The target was a thioredoxin-like fold domain-containing protein from Gammaproteobacteria.

Target sequence: MNVKIMATRECIHRPNLERELNELGVPYELLFVEENPEAVARYVVRHSPTLIVDDRVVFHGQPSEHELRAFFENADAKG

Starting antibody Fv, numbered sequentially along each chain: VH: EVTLKESGPALVKPTQTLTLTCTFSGFSVDTGIVIFGWIRQPPGKALEWLANIDNGDEKHYNPSLKNRLTISKDTSKNQVVLTMTNMDPVDTATYYCARSKNNDAQVWGQGTMVTVSS VL: DIQMTQSPSSLSASVGDRVTITCLASEDINIDLAWYQQKPGKAPKLLIYAADTLESGVPSRFSGSGSGTDYTLTISSLQPEDFATYYCQQTESYPPTFGGGTKVEIK

Structure prediction before any mutation:
């Protein structure tokens, strides 16, 4: 499972998302929008943060803690 | 119950450095994400955000003041400290510390008035 | 920086009136907006976060709405204890900027 966070450098919510993924034990790559215009275009990033799993955007903006946990618990069940 | 209390000098002379301390207690350890920050309010004027520090020690500063501000955390004393250099009479304000979960300040200190005058 | 334009700057209303305060953001803040109430000599108090979610203990006569750049705080039936100054704050991008405030006076 490949997890990426795309965010602006000034995003207020990004540190919160990183810690929630760490608490869930989900490794991720952080890509800043300002330095990754190709990824912005590829994923059509319109919100910060944007969570990408296996090259598909799964959340546009900061999800709730419940939504985030539910997504990764369901992803494990399918895998 | 989460409480925050600001402490520091009430009077500062121009060019001096202000050091403010926020002491916090009773916060929940089950949140995982806690952001501490400082906001000021000149008399009769609007609120102005100054700085934040999170549990991971990531720091953010108001860009209009960034070269004057330093925020730090002392977890052994349950304190957050703000230092602001080169004080000027326009910096006269009530200074609040606050705790946030998603940068919406849920808990505020009572505020401390800082007057900058010669 | 994202500028927050709050209007009106002040208003006077009677007990029981419906009061509406608006905030306009200079760019899309994706519902990352908080509303605070401040009484004279006191610290601000969070009323609403995420544009429309009431903080615990806030009376149901307070409500928030909006999306994109346009946001509104409504007091459905103004009470004497609602005499205060109200501030919006965007919480989308650093710096988290405040509106200029709206002073609500009770006649």
């Amino acid at each position: 499972m490949n997890v990426k966070i795309m965010a602006t450098r000034e995003c207020i919510h990004r540190p919160n998302l990183e810690r929630e993924l760490n608490e869930l034990g989900v490794p991720y790559e952080l890509l800043f929008v300002e330095e990754n215009p190709e990824a912005v275009a590829r994923y059509v990033v319109r919100h910060s943060p944007t969570l990408i799993v296996d090259d598909r955007v799964v959340f546009h903006g900061q999800p709730s803690e419940h939504e985030l946990r539910a997504f990764f618990e369901n992803a494990d069940a399918k895998g | 119950e989460v409480t925050l209390k600001e402490s520091g000098p009430a009077l500062v002379k121009p060019t001096q450095t202000l050091t403010l301390t926020c002491t916090f207690s009773g916060f929940s350890v089950d949140t995982g994400i806690v952001i501490f920050g400082w906001i000021r309010q000149p008399p009769g004027k609007a609120l102005e955000w100054l700085a934040n520090i999170d549990n991971g020690d990531e720091k953010h500063y108001n860009p209009s003041l960034k070269n004057r501000l330093t925020i730090s955390k002392d977890t052994s004393k349950n304190q957050v400290v703000l230092t602001m250099t080169n004080m000027d009479p326009v910096d006269t304000a009530t200074y609040y510390c606050a705790r946030s979960k998603n940068n919406d300040a849920q808990v505020w200190g009572q505020g401390t008035m800082v007057t900058v005058s010669s | 920086d994202i500028q927050m334009t709050q209007s009106p700057s002040s208003l006077s209303a009677s007990v029981g009136d419906r009061v509406t305060i608006t905030c306009l953001a200079s760019e899309d803040i994706n519902i990352d907006l908080a509303w605070y109430q401040q009484k004279p000599g006191k610290a601000p108090k969070l009323l609403i976060y995420a544009a429309d979610t009431l903080e615990s203990g806030v009376p149901s006569r307070f409500s928030g709405s909006g999306s994109g750049t346009d946001y509104t705080l409504t007091i459905s039936s103004l009470q004497p204890e609602d005499f205060a100054t109200y501030y919006c704050q965007q919480t989308e991008s650093y710096p988290p900027t405040f509106g200029g405030g709206t002073k609500v006076e009770i006649k």

Every structure and binding effect I describe was computed, not measured.

## Variant 1

The first variant combined heavy-chain I33V and N103G with light-chain S93M, and was predicted to bind far more avidly than the start. The starting antibody had no reliable placement on the target. Now heavy-chain Val33 rested against target Pro15 and Arg19, light-chain Met93 met target Glu10, and heavy-chain Gly103 grazed target Ile12. Perhaps the smaller heavy-chain residues made room, but we cannot divide the credit. All three were carried forward.

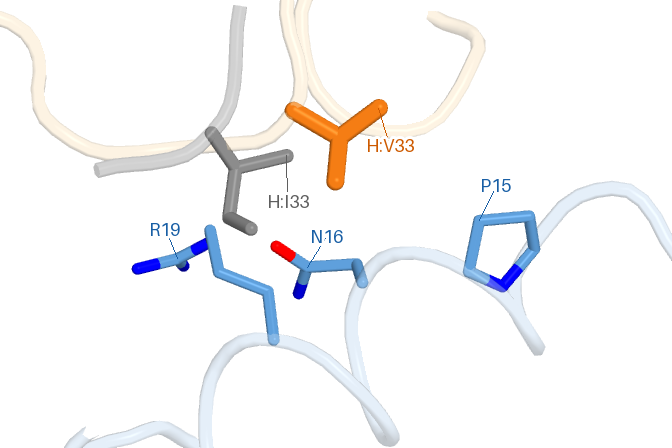
Heavy-chain I33V, with the old side chain gray, the new one orange, and target Pro15, Asn16 and Arg19 blue. Here and below, any dashes link polar atoms that lie close in one sampled model; the text counts only contacts that most of the models share.

## Variant 2

With light-chain N30Q, predicted binding held about level with the best design so far. Both amides lay against target His47, so the extra methylene apparently added little. The asparagine stayed.

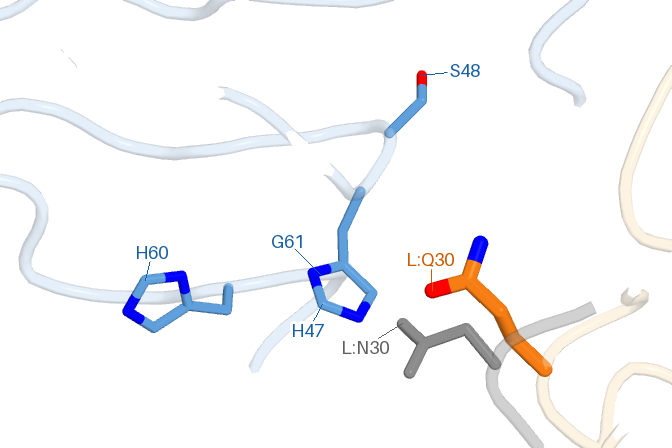
Light-chain N30Q with target His47, Ser48, His60 and Gly61.

## Variant 3

Next came heavy-chain V33Y with light-chain E92D. The computed consequence was stronger binding, and both were kept. Heavy-chain Tyr33 lay against target Pro15 and Asn16, where valine had met Pro15 and Arg19. Aromatic rings often sit well on proline, a plausible reason here, though untested alone. Light-chain position 92 kept its hydrogen bond to target Ile12, which ran between backbones.

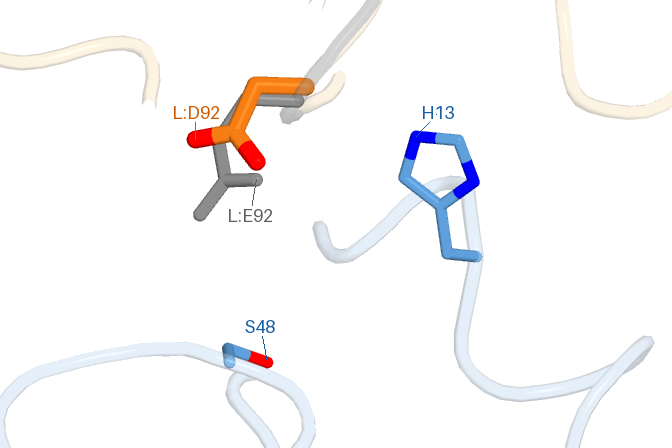
Light-chain E92D with target His13 and Ser48.

## Variant 4

The heavy-chain N102R mutant was expected to bind much as the best design so far did, and was not kept. Asparagine had hydrogen-bonded to target Asn16, while arginine merely brushed target Ile12 and His13. That bond seemed dispensable.

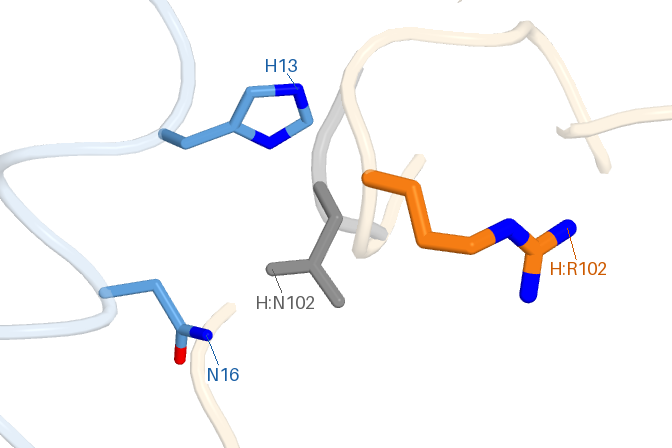
Heavy-chain N102R with target His13 and Asn16.

## Variant 5

With light-chain D32W, modelled binding improved. Aspartate had both touched and hydrogen-bonded to target His13. Tryptophan gave up the bond, but covered His13 and reached target Gln62. Its broad ring was probably worth more than the polar interaction, and this time we can credit a single replacement. It was carried forward.

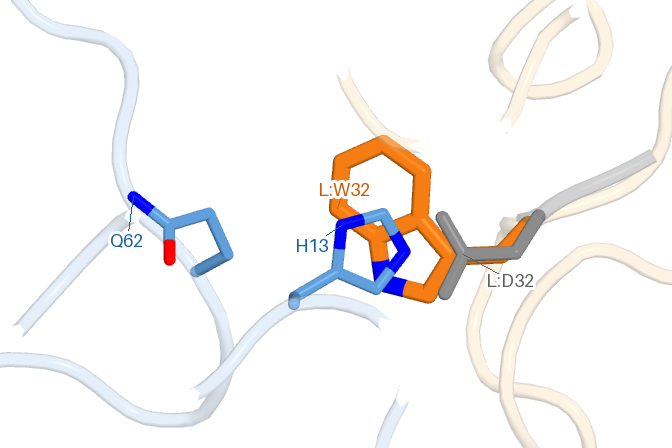
Light-chain D32W with target His13 and Gln62.

## Variant 6

Heavy-chain T31K and Y33V came with light-chain N30Y. The predicted result was weaker binding, so none was kept. Heavy-chain Val33 met target Arg19 but lost the tyrosine's contacts with Pro15 and Asn16, a possible cost even though heavy-chain Asn102 now leaned on that target asparagine. Heavy-chain position 31 still skimmed target Arg19 and Glu23, and light-chain position 30 stayed on target His47.

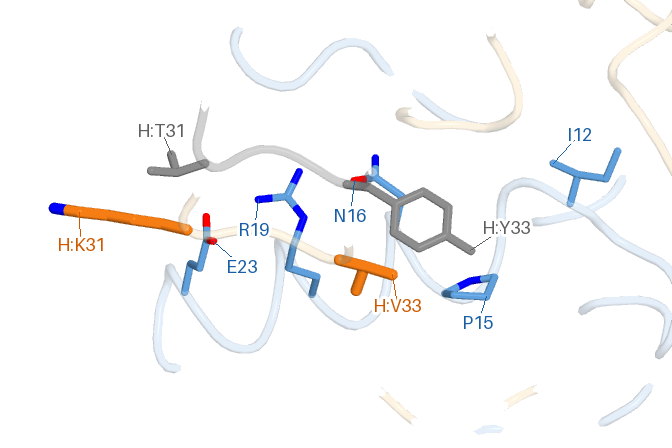
Heavy-chain Y33V and T31K with target Pro15, Asn16, Arg19 and Glu23.

## Variant 7

A variant carrying heavy-chain Y33V and V34I plus light-chain N30Y was predicted to bind less avidly than the best design so far, and was dropped. Heavy-chain Val33 reached target Pro15, Asn16 and Arg19, and heavy-chain Asn102 again settled against target Asn16. Heavy-chain position 34 made no lasting contact either way, and light-chain Tyr30 remained on target His47. These contacts did not readily explain the decline.

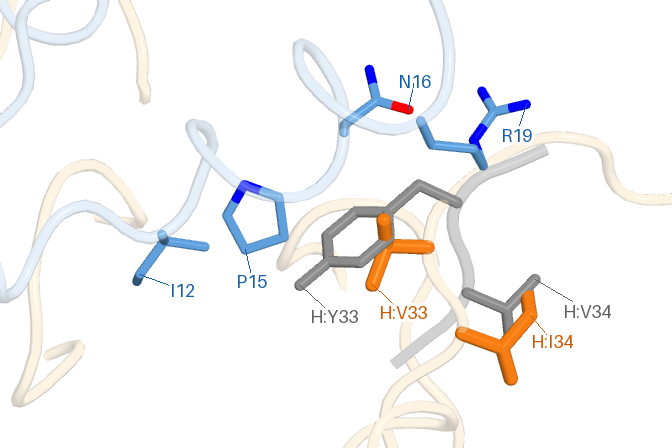
Heavy-chain Y33V and V34I with target Ile12, Pro15, Asn16 and Arg19.

## Variant 8

With heavy-chain Y33W and light-chain T91Q and M93K, computed binding worsened sharply, and no dependable complex emerged. All three positions had engaged the target: the tyrosine at Pro15 and Asn16, the threonine at His13, and the methionine at Glu10. Added bulk may have spoiled the fit, but we cannot say where. The set was discarded.

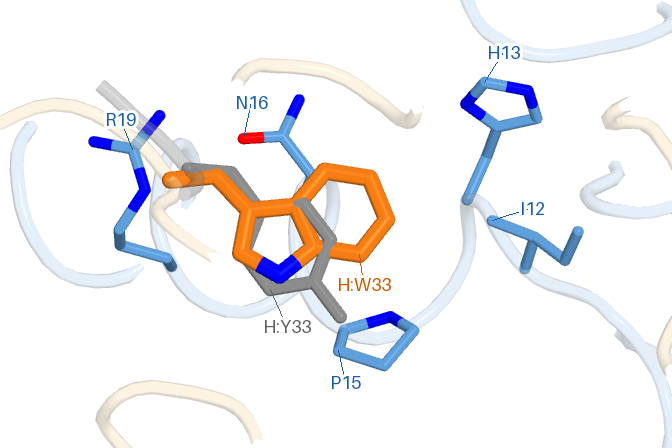
Heavy-chain Y33W with target Ile12, His13, Pro15, Asn16 and Arg19.

## Variant 9

For heavy-chain N55D, the predicted consequence was essentially preserved binding, and the design stayed as it was. Neither side chain touched the target consistently. Elsewhere, heavy-chain Asn102 lost its hydrogen bond to target Asn16, another hint that this bond mattered little.

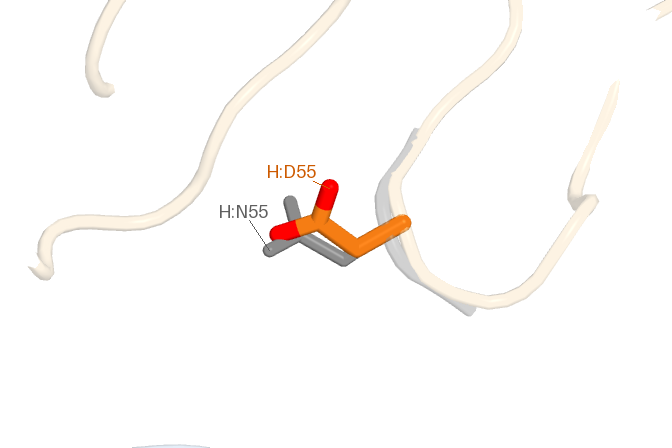
A close view of heavy-chain N55D.

## Variant 10

The mutant pairing heavy-chain H60Y with light-chain N30Y was expected to bind less tightly than the best design so far, and was set aside. Light-chain Tyr30 touched target Gly61 as well as His47, while heavy-chain position 60 shifted its faint contact from target Arg9 and Glu10 to Pro15. But notice that heavy-chain Glu58 lost its salt bridge to target Arg14, which may have outweighed any added packing.

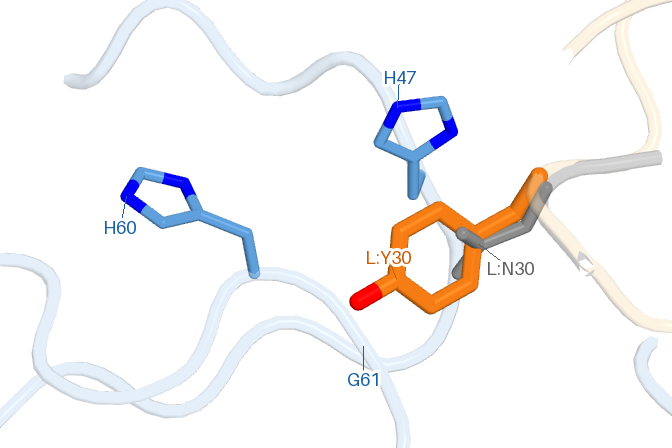
Light-chain N30Y with target His47, His60 and Gly61.

## Variant 11

With light-chain W32H and Y94H, predicted binding worsened, and neither was kept. Light-chain His32 held on to target His13 but no longer reached Gln62. Light-chain His94 retained the backbone hydrogen bond to target Glu10 and the packing against Glu10 and Ile12. The smaller rings probably buried less surface, and a new hydrogen bond from light-chain Asn30 to target His47 did not make up the difference.

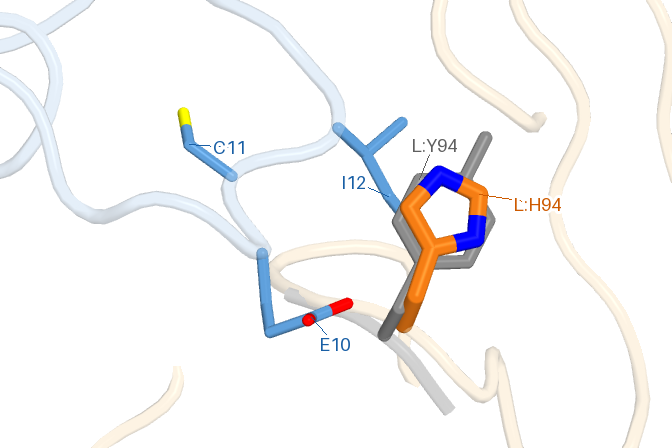
Light-chain Y94H with target Glu10, Cys11 and Ile12.

## Variant 12

Then came heavy-chain G32W with light-chain Y94L. The modelled effect was greatly weakened binding, with no trustworthy arrangement of the complex, so both were dropped. The glycine had only grazed target Arg19 and perhaps had no room for a large ring. Alternatively, leucine may have been a poor substitute against target Glu10 and Ile12.

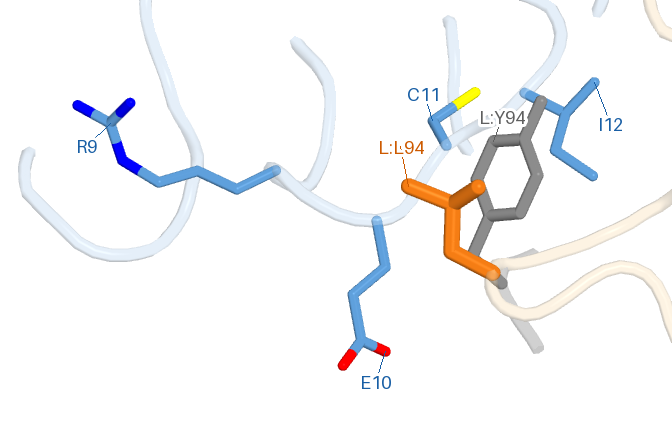
Light-chain Y94L with target Arg9, Glu10, Cys11 and Ile12.

## Variant 13

The variant with heavy-chain N102R and light-chain P96V was predicted to bind about as well as the best design so far, which stayed in place. Arginine again traded the hydrogen bond to target Asn16 for glancing contacts, and valine only brushed target Ile12, where proline had packed. Both positions appeared to have some latitude.

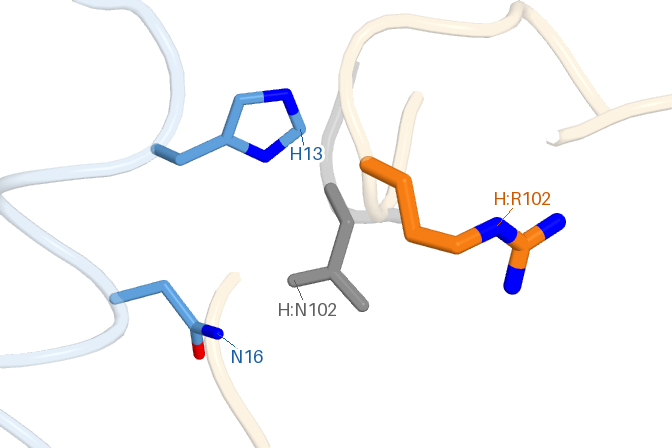
Heavy-chain N102R with target His13 and Asn16.

## Variant 14

With heavy-chain T31K, Y33V and N102R, computed binding declined, and nothing was carried forward. Lysine found no steady partner, and arginine just skimmed target Ile12, His13 and Asn16. Valine met target Asn16 and Arg19 but missed Pro15. Every variant restoring this valine had now fared worse, with or without light-chain N30Y, which suggested that the tyrosine ring mattered.

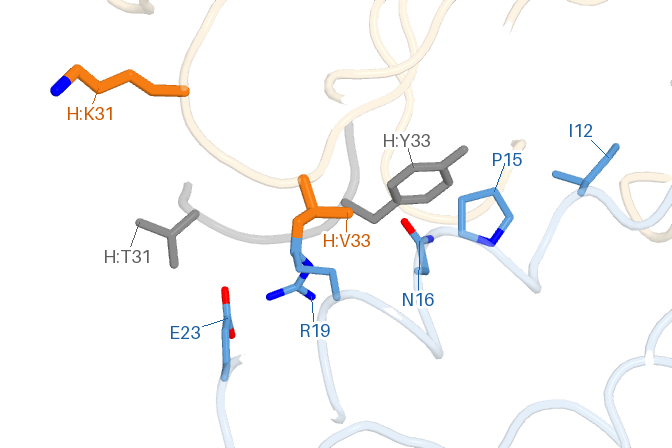
Heavy-chain Y33V and T31K with target Pro15, Asn16, Arg19 and Glu23.

## Variant 15

Heavy-chain H60K joined light-chain T91L and P96L. The predicted consequence was weaker binding, and the set was dropped. The contacts offered no clear reason. Light-chain Leu91 kept the backbone hydrogen bond to target His13, and light-chain Leu96 stayed against target Ile12, now joined by heavy-chain Ile35. Heavy-chain Lys60 even gained a hydrogen bond to the backbone of target Arg9.

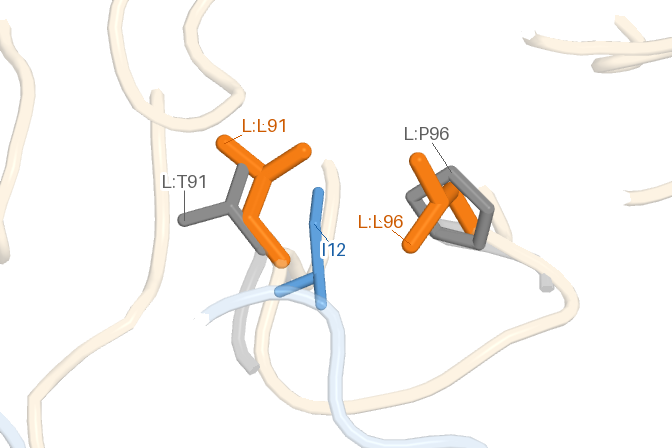
Light-chain T91L and P96L with target Ile12.

## Variant 16

The mutant combining heavy-chain Y33H and G103F with light-chain Y94N was expected to bind far less avidly than the best design so far. It could not be placed reliably and was discarded. It removed the tyrosines lying on target Pro15 and Ile12 and put a ring where glycine had sat near that isoleucine. Lost packing, crowding or both could have been responsible.

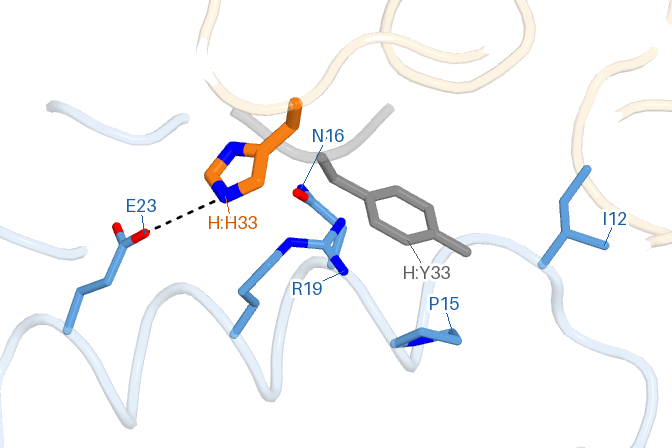
Heavy-chain Y33H with target Ile12, Pro15, Asn16 and Arg19.

## What the predictions favored

The best design overall was variant 5, predicted to bind far better than the start. It carried heavy-chain I33Y and N103G, and light-chain D32W, E92D and S93M.

Final sequence: VH: EVTLKESGPALVKPTQTLTLTCTFSGFSVDTGYVIFGWIRQPPGKALEWLANIDNGDEKHYNPSLKNRLTISKDTSKNQVVLTMTNMDPVDTATYYCARSKNGDAQVWGQGTMVTVSS VL: DIQMTQSPSSLSASVGDRVTITCLASEDINIWLAWYQQKPGKAPKLLIYAADTLESGVPSRFSGSGSGTDYTLTISSLQPEDFATYYCQQTDMYPPTFGGGTKVEIK

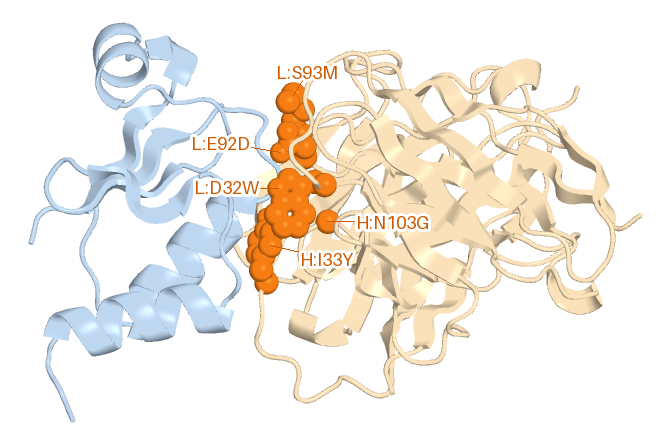
The final complex, with the target pale blue, the antibody pale orange, and side chains differing from the start as orange spheres.

So what did this target want? The predictions favored broad aromatic side chains at particular sites. The clearest case was light-chain Trp32 across target His13 and Gln62. Heavy-chain Tyr33 on target Pro15 and Asn16, and light-chain Tyr94 on target Glu10 and Ile12, were supported only by combined replacements.

The third light-chain binding loop supplied backbone hydrogen bonds, from Thr91, Asp92 and Tyr94 to target His13, Ile12 and Glu10 respectively, while its Met93 and Pro96 added nonpolar packing. Acidic heavy-chain Glu58 paired with target Arg14 and looked worth preserving, whereas heavy-chain Asn102 and Asn55 tolerated the replacements tried.

The predictions discouraged shrinking those aromatics, enlarging heavy-chain Gly32, Tyr33 or Gly103 or light-chain Thr91, replacing heavy-chain His60, and placing tyrosine at light-chain position 30, though none of these changes was tried alone. They favored keeping the rings seated and the nearby glycines small over simply adding contacts.